HicA is the toxin of a bacterial toxin-antitoxin pair, and the target here is a version from Actinomycetes, possibly just one domain of it.

Target sequence: MGNEYQKSLKVLFKKLESEQGARIETRRKGWMIYPPDTSRSAVMIHKTPSDRRAWANMLSELRRSGFTV

The site is mostly a set of strands and their adjoining loops, rich in positively charged side chains. The binder is an antibody Fv.

Starting design: VH: EVQLLESGGGLVQPGGSLRLSCAASGFTFSSFDMSWVRQAPGKGLEWVSSISDDGGDTYYADSVKGRFTISRDNSKNTLYLQMNSLRAEDTAVYYCARDDFGSSSRTKYEVVWGQGTTVTVSS VL: QAVLTQPASLSASPGASASLTCTLRSGIKVSLYSIYWYQQKPGSPPQYLLRYFSDTVKQQGSGVPSRFSGSKDASANAGILLISGLQSEDEADYYCMIEYANSDVFGGGTKLTVL

Folding the sequences together gives this model.
């Protein structure tokens, strides 16, 4: 079950980093995603989702920070 | 001003138990991850345990796993460390520390340390 | 091999600069981690100095003078704490820390002497 989430994260992180210039900081509970535009807010991605809407909420936060997801 | 005040330290025999408390004030306690860090006499800093803002995730150093339990009561703004099966090598000053913001916040917060409480495990 | 390695001691003169290193184990890339720095004076609890991830992602602790700054040396795989304009009050133990493998990992600390 966690395998599907981890696979989705790997694909997402590759897209953010390789295509959109994100810097990704390793943290204890997950990752901080820093957009290349420093006027945009960083986004915290957790290792384990909190509920079924966690993925959609994460994508919304990434879009607010200027990412195409 | 942000304040963290540890209590509950003392002298205990090997195999004994002790419960540490950390009273927090000056910030929204329920919004922050919290940690315990210890320092044995004449030694460096050693992380012991961390707990998420809502208490849902806990983390432990290998040296204390199965013996120590971190918990929090957000209604009392208090962090706890239950220490069981104590050993001489657990002798240290134990510090409470406010970690980073626990939610998906974009705000960066500084780390804050308490004053410490001393635990001595001796025959 | 230790996750973080700091030299045990360093000496520098008042008014000079001190460069304190925090080297990550081979296989752990410094570019992926924030380096946290703490100061501890004898008989006192540690105090947070600063966090450095990059020049655009960093934080100075409240009340910490601007003469304390963080950086990284990627070729040495190390975090750096720079203290310029050294004062006698800067004599202390300095610890680095990273969040690694579900843990917080501290370096062994550097004792800075100001002579």
């Amino acid at each position: 079950m966690g395998n599907e989430y981890q696979k989705s994260l790997k694909v997402l992180f590759k897209k953010l980093e390789s295509e959109q210039g994100a810097r990704i900081e390793t943290r204890r509970k997950g990752w901080m995603i820093y957009p290349p535009d420093t006027s945009r807010s960083a986004v915290m991605i957790h290792k384990t989702p909190s509920d079924r809407r966690a993925w959609a909420n994460m994508l919304s936060e990434l879009r607010r920070s200027g990412f195409t997801v | 001003e942000v304040q963290l005040l540890e209590s509950g330290g003392g002298l205990v025999q090997p195999g004994g138990s002790l419960r540490l408390s950390c009273a927090a004030s000056g910030f929204t306690f329920s919004s922050f991850d919290m940690s315990w860090v210890r320092q044995a006499p004449g030694k460096g800093l050693e992380w012991v345990s961390s707990i998420s803002d809502d208490g849902g995730d806990t983390y432990y150093a290998d040296s204390v796993k199965g013996r120590f339990t971190i918990s929090r009561d957000n209604s009392k703004n208090t962090l706890y460390l239950q220490m069981n099966s104590l050993r001489a090598e657990d002798t240290a000053v134990y510090y409470c520390a406010r970690d980073d913001f626990g939610s998906s916040s974009r705000t960066k917060y500084e780390v804050v340390w308490g004053q410490g409480t001393t635990v001595t495990v001796s025959s | 091999q230790a996750v973080l390695t700091q030299p045990a001691s360093l000496s520098a003169s008042p008014g000079a600069s001190a460069s304190l290193t925090c080297t990550l184990r081979s296989g752990i890339k410094v570019s992926l981690y924030s380096i946290y720095w703490y100061q501890q004076k004898p008989g006192s609890p540690p105090q947070y100095l600063l966090r450095y991830f990059s020049d655009t992602v960093k934080q100075q602790g409240s009340g910490v003078p601007s003469r304390f700054s963080g950086s990284k040396d990627a070729s040495a795989n190390a975090g750096i704490l720079l203290i310029s304009g050294l004062q006698s009050e800067d004599e202390a133990d300095y610890y680095c820390m990273i969040e690694y493998a579900n843990s917080d990992v501290f370096g062994g600390g550097t004792k800075l002497t100001v002579l």

Binder residues are marked HC (heavy chain) or LC (light chain) and numbered sequentially along each chain. All structures and binding changes below are computational predictions, not measurements.

The first trial pairs two swaps, LC p.Tyr33Phe/p.Asn102Ser. LC Tyr33 rests against target Thr26, and LC Asn102 hydrogen-bonds to target Lys47. What's the predicted binding outcome?

Result: An improvement, and both swaps are kept. LC Phe33 still rests on target Thr26, while LC Ser102 makes a backbone hydrogen bond with target Arg28. LC Arg51 gains a salt bridge to target Glu25, and LC Glu99 loses one to target Arg27. Because the swaps arrive together, neither can take the credit alone.

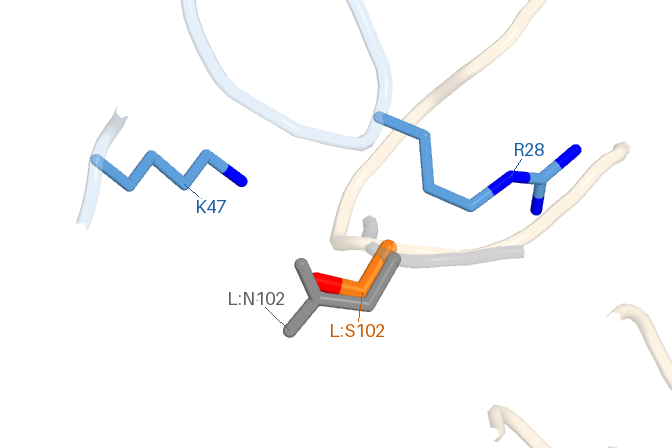
LC p.Asn102Ser near target Arg28 and Lys47, with the old side chain gray, the new one orange and target residues blue. Here and below, any dashes link polar atoms that lie close in one sampled model; the text goes by what most predictions agree on, which may be fewer bonds.

Next, LC p.Ser102Arg replaces the serine bonded to target Arg28 with a long, positive side chain. Is that beneficial, detrimental or neutral?

Result: Detrimental in the model, so the serine stays. The arginine only grazes target Arg28 and Thr48, and the hydrogen bond is gone. It may be too bulky here, and its charge is an unlikely match for such positive surroundings.

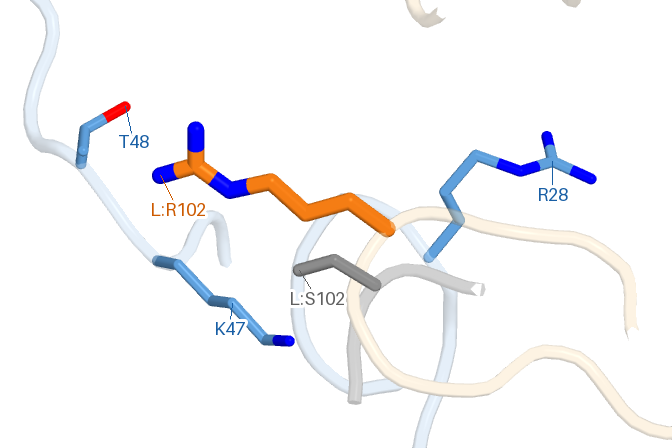
LC p.Ser102Arg with target Arg28, Lys47 and Thr48.

LC Leu32 holds target Thr26 through backbone hydrogen bonds. Would LC p.Leu32Lys make predicted binding worse or better?

Result: Better, and the swap is carried forward. Lysine makes the same backbone bonds, so the contacts in this trial don't explain the gain.

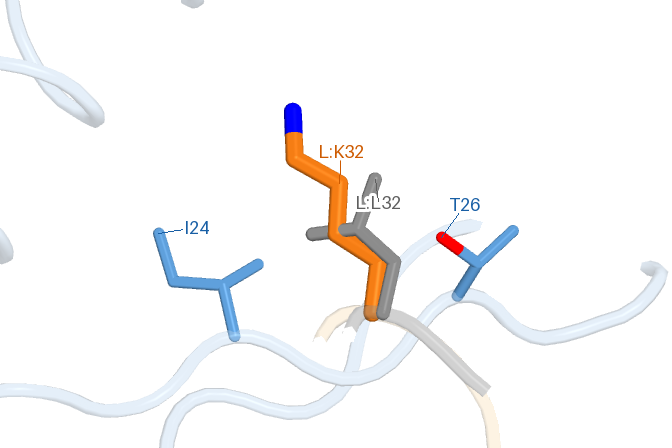
LC p.Leu32Lys beside target Ile24 and Thr26.

HC Ser104 has no consistent contact with the target. What's the likely effect of HC p.Ser104Arg?

Result: Likely no real change in modelled binding, and the swap is dropped. Arginine finds no lasting partner either, which suggests this position contributes little to the interface.

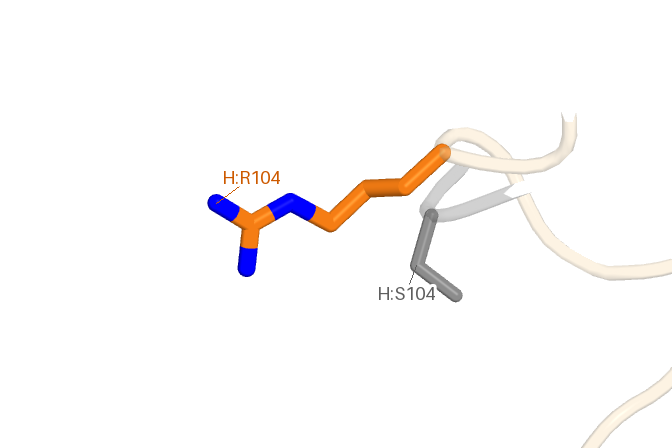
HC p.Ser104Arg, with no target residue near enough to draw.

LC Asp104 forms a salt bridge with target Arg28. Is the LC p.Asp104Thr variant a poorer predicted binder than the best design so far?

Result: No, it is computed to be about equivalent, and the aspartate stays. Threonine hydrogen-bonds to target Arg28, and LC Glu99 now leans on that arginine too. Together they may make up for the lost charge pair.

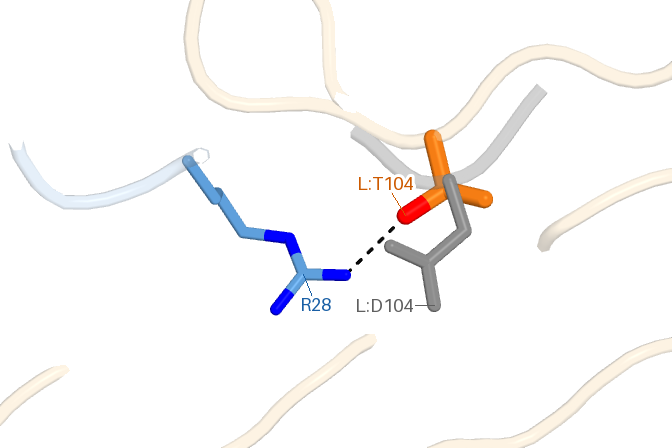
LC p.Asp104Thr next to target Arg28.

HC Arg106 lies against target Ser41 and Ala42, and LC Thr56 against target Thr38. Does HC p.Arg106Tyr/LC p.Thr56Ser outperform the best design so far?

Result: No, it is predicted to underperform, and neither swap is kept. The tyrosine sits on target Met44 instead, while the serine hardly reaches target Thr38. Either lost contact could be responsible.

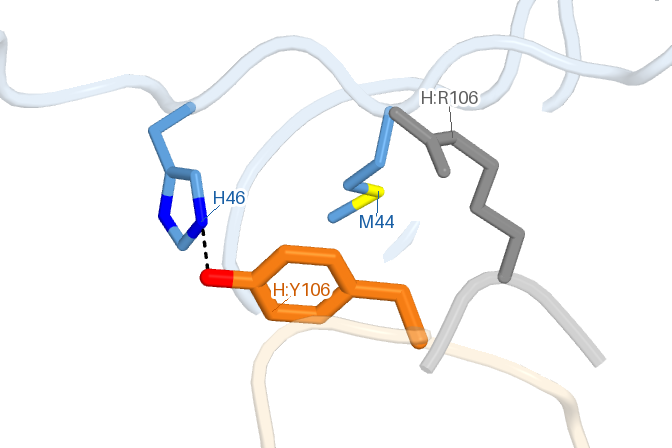
HC p.Arg106Tyr near target Met44 and His46, with the old binder laid onto the new pose.

HC Tyr59 leans on target Arg28. What does HC p.Tyr59Glu do to computed binding?

Result: It brings an improvement and joins the best design so far. The glutamate has no stable target contact, although LC Glu99 now presses against target Arg28 and LC Ser54 leaves target Arg23. Direct contacts don't account for the gain. One possibility is longer-range attraction between the added negative charge and target Arg28 and Lys29.

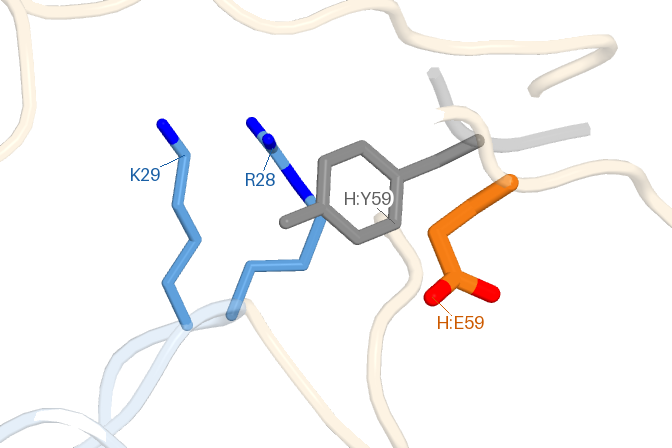
HC p.Tyr59Glu with target Arg28 and Lys29.

LC Ser34 hydrogen-bonds to target Glu25. Which label fits LC p.Ser34Arg: beneficial, detrimental or neutral?

Result: Strongly detrimental in the prediction, so the serine remains. The arginine does form a salt bridge with target Glu25, but LC Arg51 loses its own bridge to that residue. The new positive charge also lands close to target Arg27. The swap appears to trade one partner of the glutamate for another while adding repulsion and bulk.

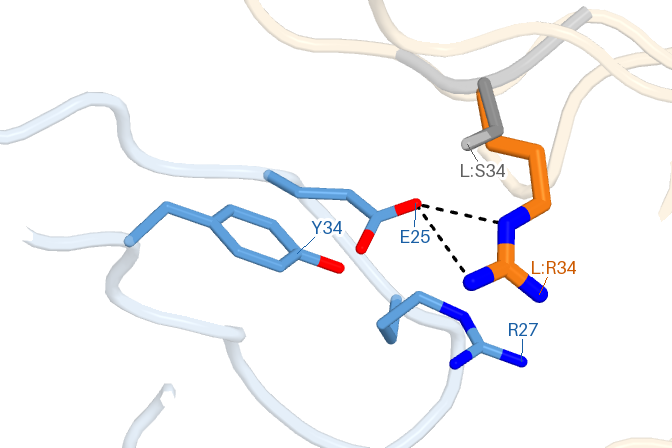
LC p.Ser34Arg among target Glu25, Arg27 and Tyr34.

The ring of LC Phe33 sits against target Thr26. Would LC p.Phe33Leu be expected to make binding worse or better?

Result: Worse, according to the model, and the swap is set aside. Leucine still touches target Thr26, though HC Arg106 no longer rests on target Ala42. A flat ring may fill this space better than a branched side chain does.

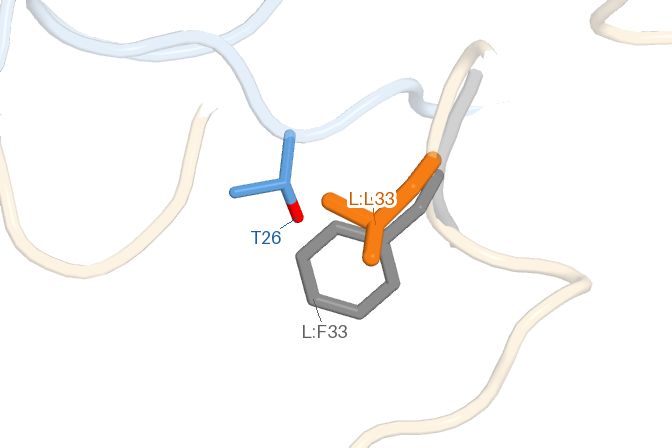
LC p.Phe33Leu beside target Thr26.

In the model of the best design so far, LC Ser102 hydrogen-bonds to target Lys47. What is LC p.Ser102Tyr likely to do?

Result: A loss in binding is predicted, so the serine is retained. Tyrosine lies against target Lys47 without making the hydrogen bond. Since arginine also falls short here, the position seems to suit a small polar residue.

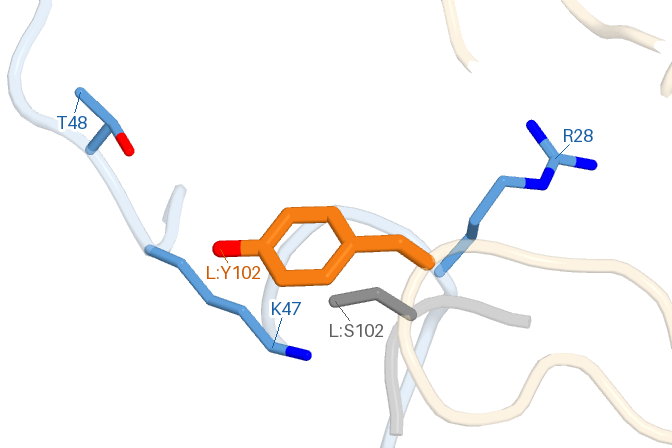
LC p.Ser102Tyr with target Arg28, Lys47 and Thr48.

HC Asp33 pairs with target Lys29 in a salt bridge. Is the HC p.Asp33Arg variant modelled as a poorer binder than the best design so far?

Result: Yes, a far poorer predicted binder, and it is discarded. The arginine presses against the similarly charged target Arg28, and the binder shifts on the target. HC Glu59 takes over the bridge to target Lys29, while LC Ser102 loses its bond to target Lys47. Turning attraction into repulsion probably drives the loss.

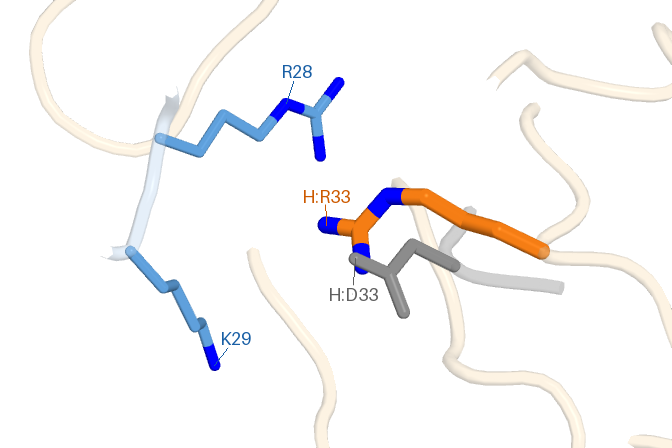
HC p.Asp33Arg near target Arg28 and Lys29.

LC Phe53 spreads across target Arg23, Glu25 and Tyr34. Is it fair to say that LC p.Phe53Leu outperforms the best design so far?

Result: No, it underperforms in the model and is not kept. Leucine retains target Glu25 and Tyr34 but misses target Arg23, which the neighboring LC Ser54 now touches. The broader ring probably covers this patch better.

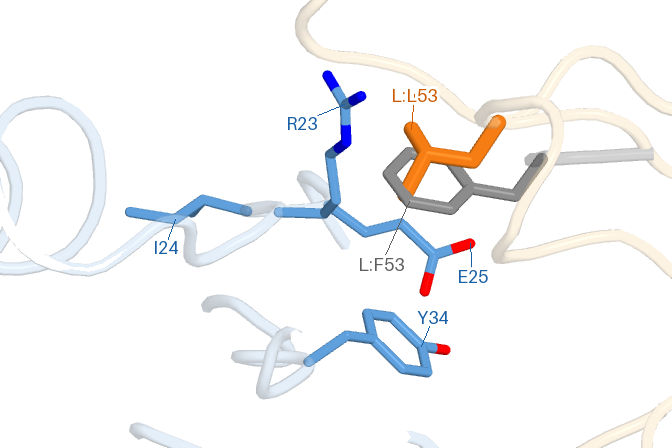
LC p.Phe53Leu with target Arg23, Ile24, Glu25 and Tyr34.

LC p.Phe33Thr puts a small polar side chain in place of the ring that meets target Thr26. What's the computed binding outcome?

Result: A large reduction, so phenylalanine stays. Threonine makes no sustained contact with the target. Phenylalanine, leucine and threonine thus fall in order of size, suggesting that this position needs hydrophobic bulk.

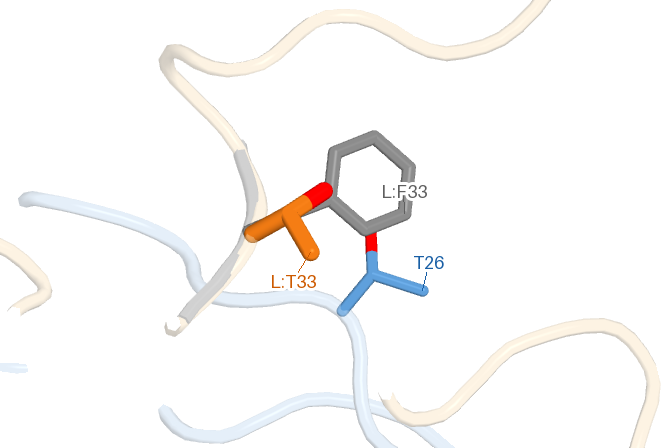
LC p.Phe33Thr near target Thr26.

HC Ser52 just brushes target Lys29, and LC Val57 rests on target Tyr34. Is HC p.Ser52Asp/LC p.Val57Phe beneficial, detrimental or neutral?

Result: Detrimental by a wide predicted margin, and both swaps are dropped. The aspartate still only brushes target Lys29, while the phenylalanine touches target Tyr34 and Thr38. Among other changes, LC Arg51 loses its salt bridge to target Glu25. The larger ring may disturb its neighbors, but neither swap is tested alone.

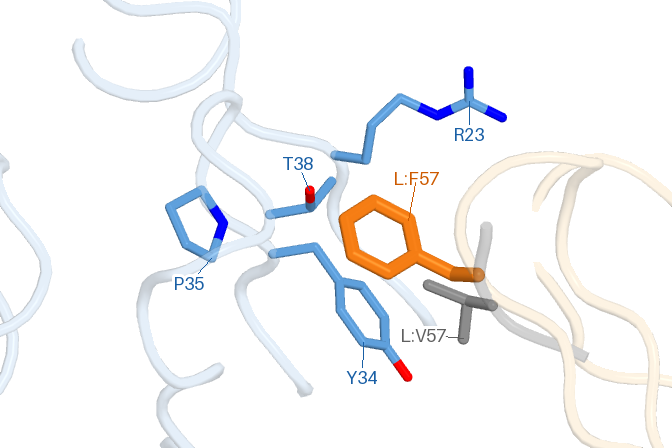
LC p.Val57Phe with target Arg23, Tyr34, Pro35 and Thr38.

HC Arg106 lies along target Ser41 and Ala42 and, in the best design so far, hydrogen-bonds to that alanine's backbone. Would HC p.Arg106Gln make modelled binding worse or better?

Result: Worse, so the arginine remains. Glutamine preserves the hydrogen bond but loses the close fit against both residues. Arginine's length therefore seems to matter.

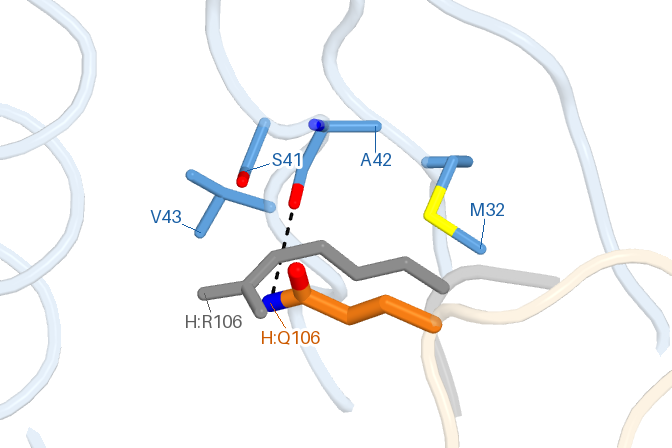
HC p.Arg106Gln with target Met32, Ser41, Ala42 and Val43.

HC Asp99 forms a salt bridge with target Arg28, while HC Arg106 holds the target loop at Ser41 and Ala42. What's the likely effect of HC p.Asp99His/p.Arg106Val?

Result: Likely a loss in computed binding, and the pair is not kept. Histidine replaces the salt bridge with a hydrogen bond, and valine scarcely reaches target Ala42. Both changes could hurt, but their shares can't be separated.

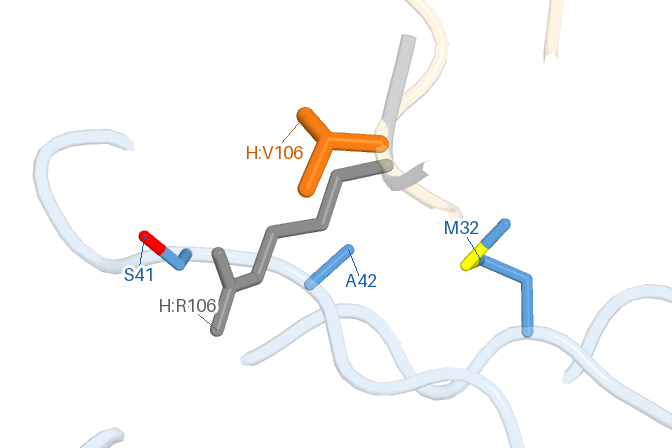
HC p.Arg106Val near target Met32, Ser41 and Ala42.

The best design overall carries HC p.Tyr59Glu and LC p.Leu32Lys/p.Tyr33Phe/p.Asn102Ser. It is predicted to bind far better than the starting design, with a confidently modelled interface. In this complex LC Lys32 also forms a salt bridge with target Glu17, a possible reason for that swap's benefit.

Final design: VH: EVQLLESGGGLVQPGGSLRLSCAASGFTFSSFDMSWVRQAPGKGLEWVSSISDDGGDTEYADSVKGRFTISRDNSKNTLYLQMNSLRAEDTAVYYCARDDFGSSSRTKYEVVWGQGTTVTVSS VL: QAVLTQPASLSASPGASASLTCTLRSGIKVSKFSIYWYQQKPGSPPQYLLRYFSDTVKQQGSGVPSRFSGSKDASANAGILLISGLQSEDEADYYCMIEYASSDVFGGGTKLTVL

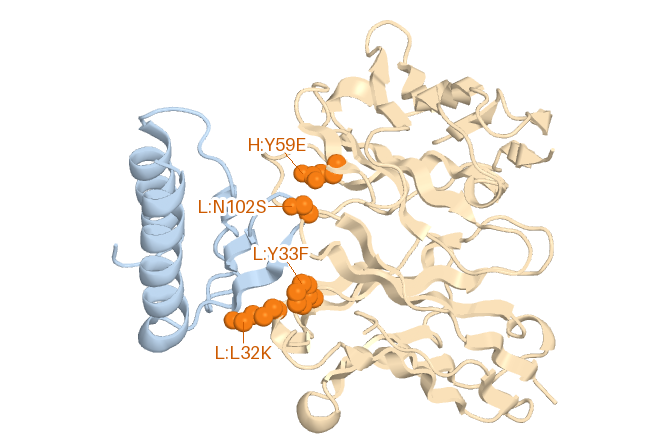
The whole final complex, with the target pale blue, the binder pale orange and side chains that differ from the start as orange spheres.

So what does this target want from a binder? The predictions favor acidic side chains facing its positive stretch: HC Asp100 at target Arg27, HC Asp99 at target Arg28 and HC Asp33 at target Lys29, with LC Glu99 and HC Glu59 nearby. LC Asp104 also pairs with target Arg28, though threonine does about as well. Positive charge has a place where the target offers a glutamate, as with LC Lys32 and LC Arg51.

They also favor aromatic rings at LC Phe33, against target Thr26, and at LC Phe53, across target Arg23, Glu25 and Tyr34. The long HC Arg106 suits the target loop at Ser41 and Ala42, and small hydrogen-bonding residues fare best at LC Ser34 and LC Ser102.

The changes they disfavor are shrinking those rings, replacing HC Arg106, enlarging those serines, and combining HC p.Ser52Asp with LC p.Val57Phe. Putting a new arginine beside target Arg27 or Arg28 can be especially costly to predicted binding, even when that arginine makes a salt bridge of its own.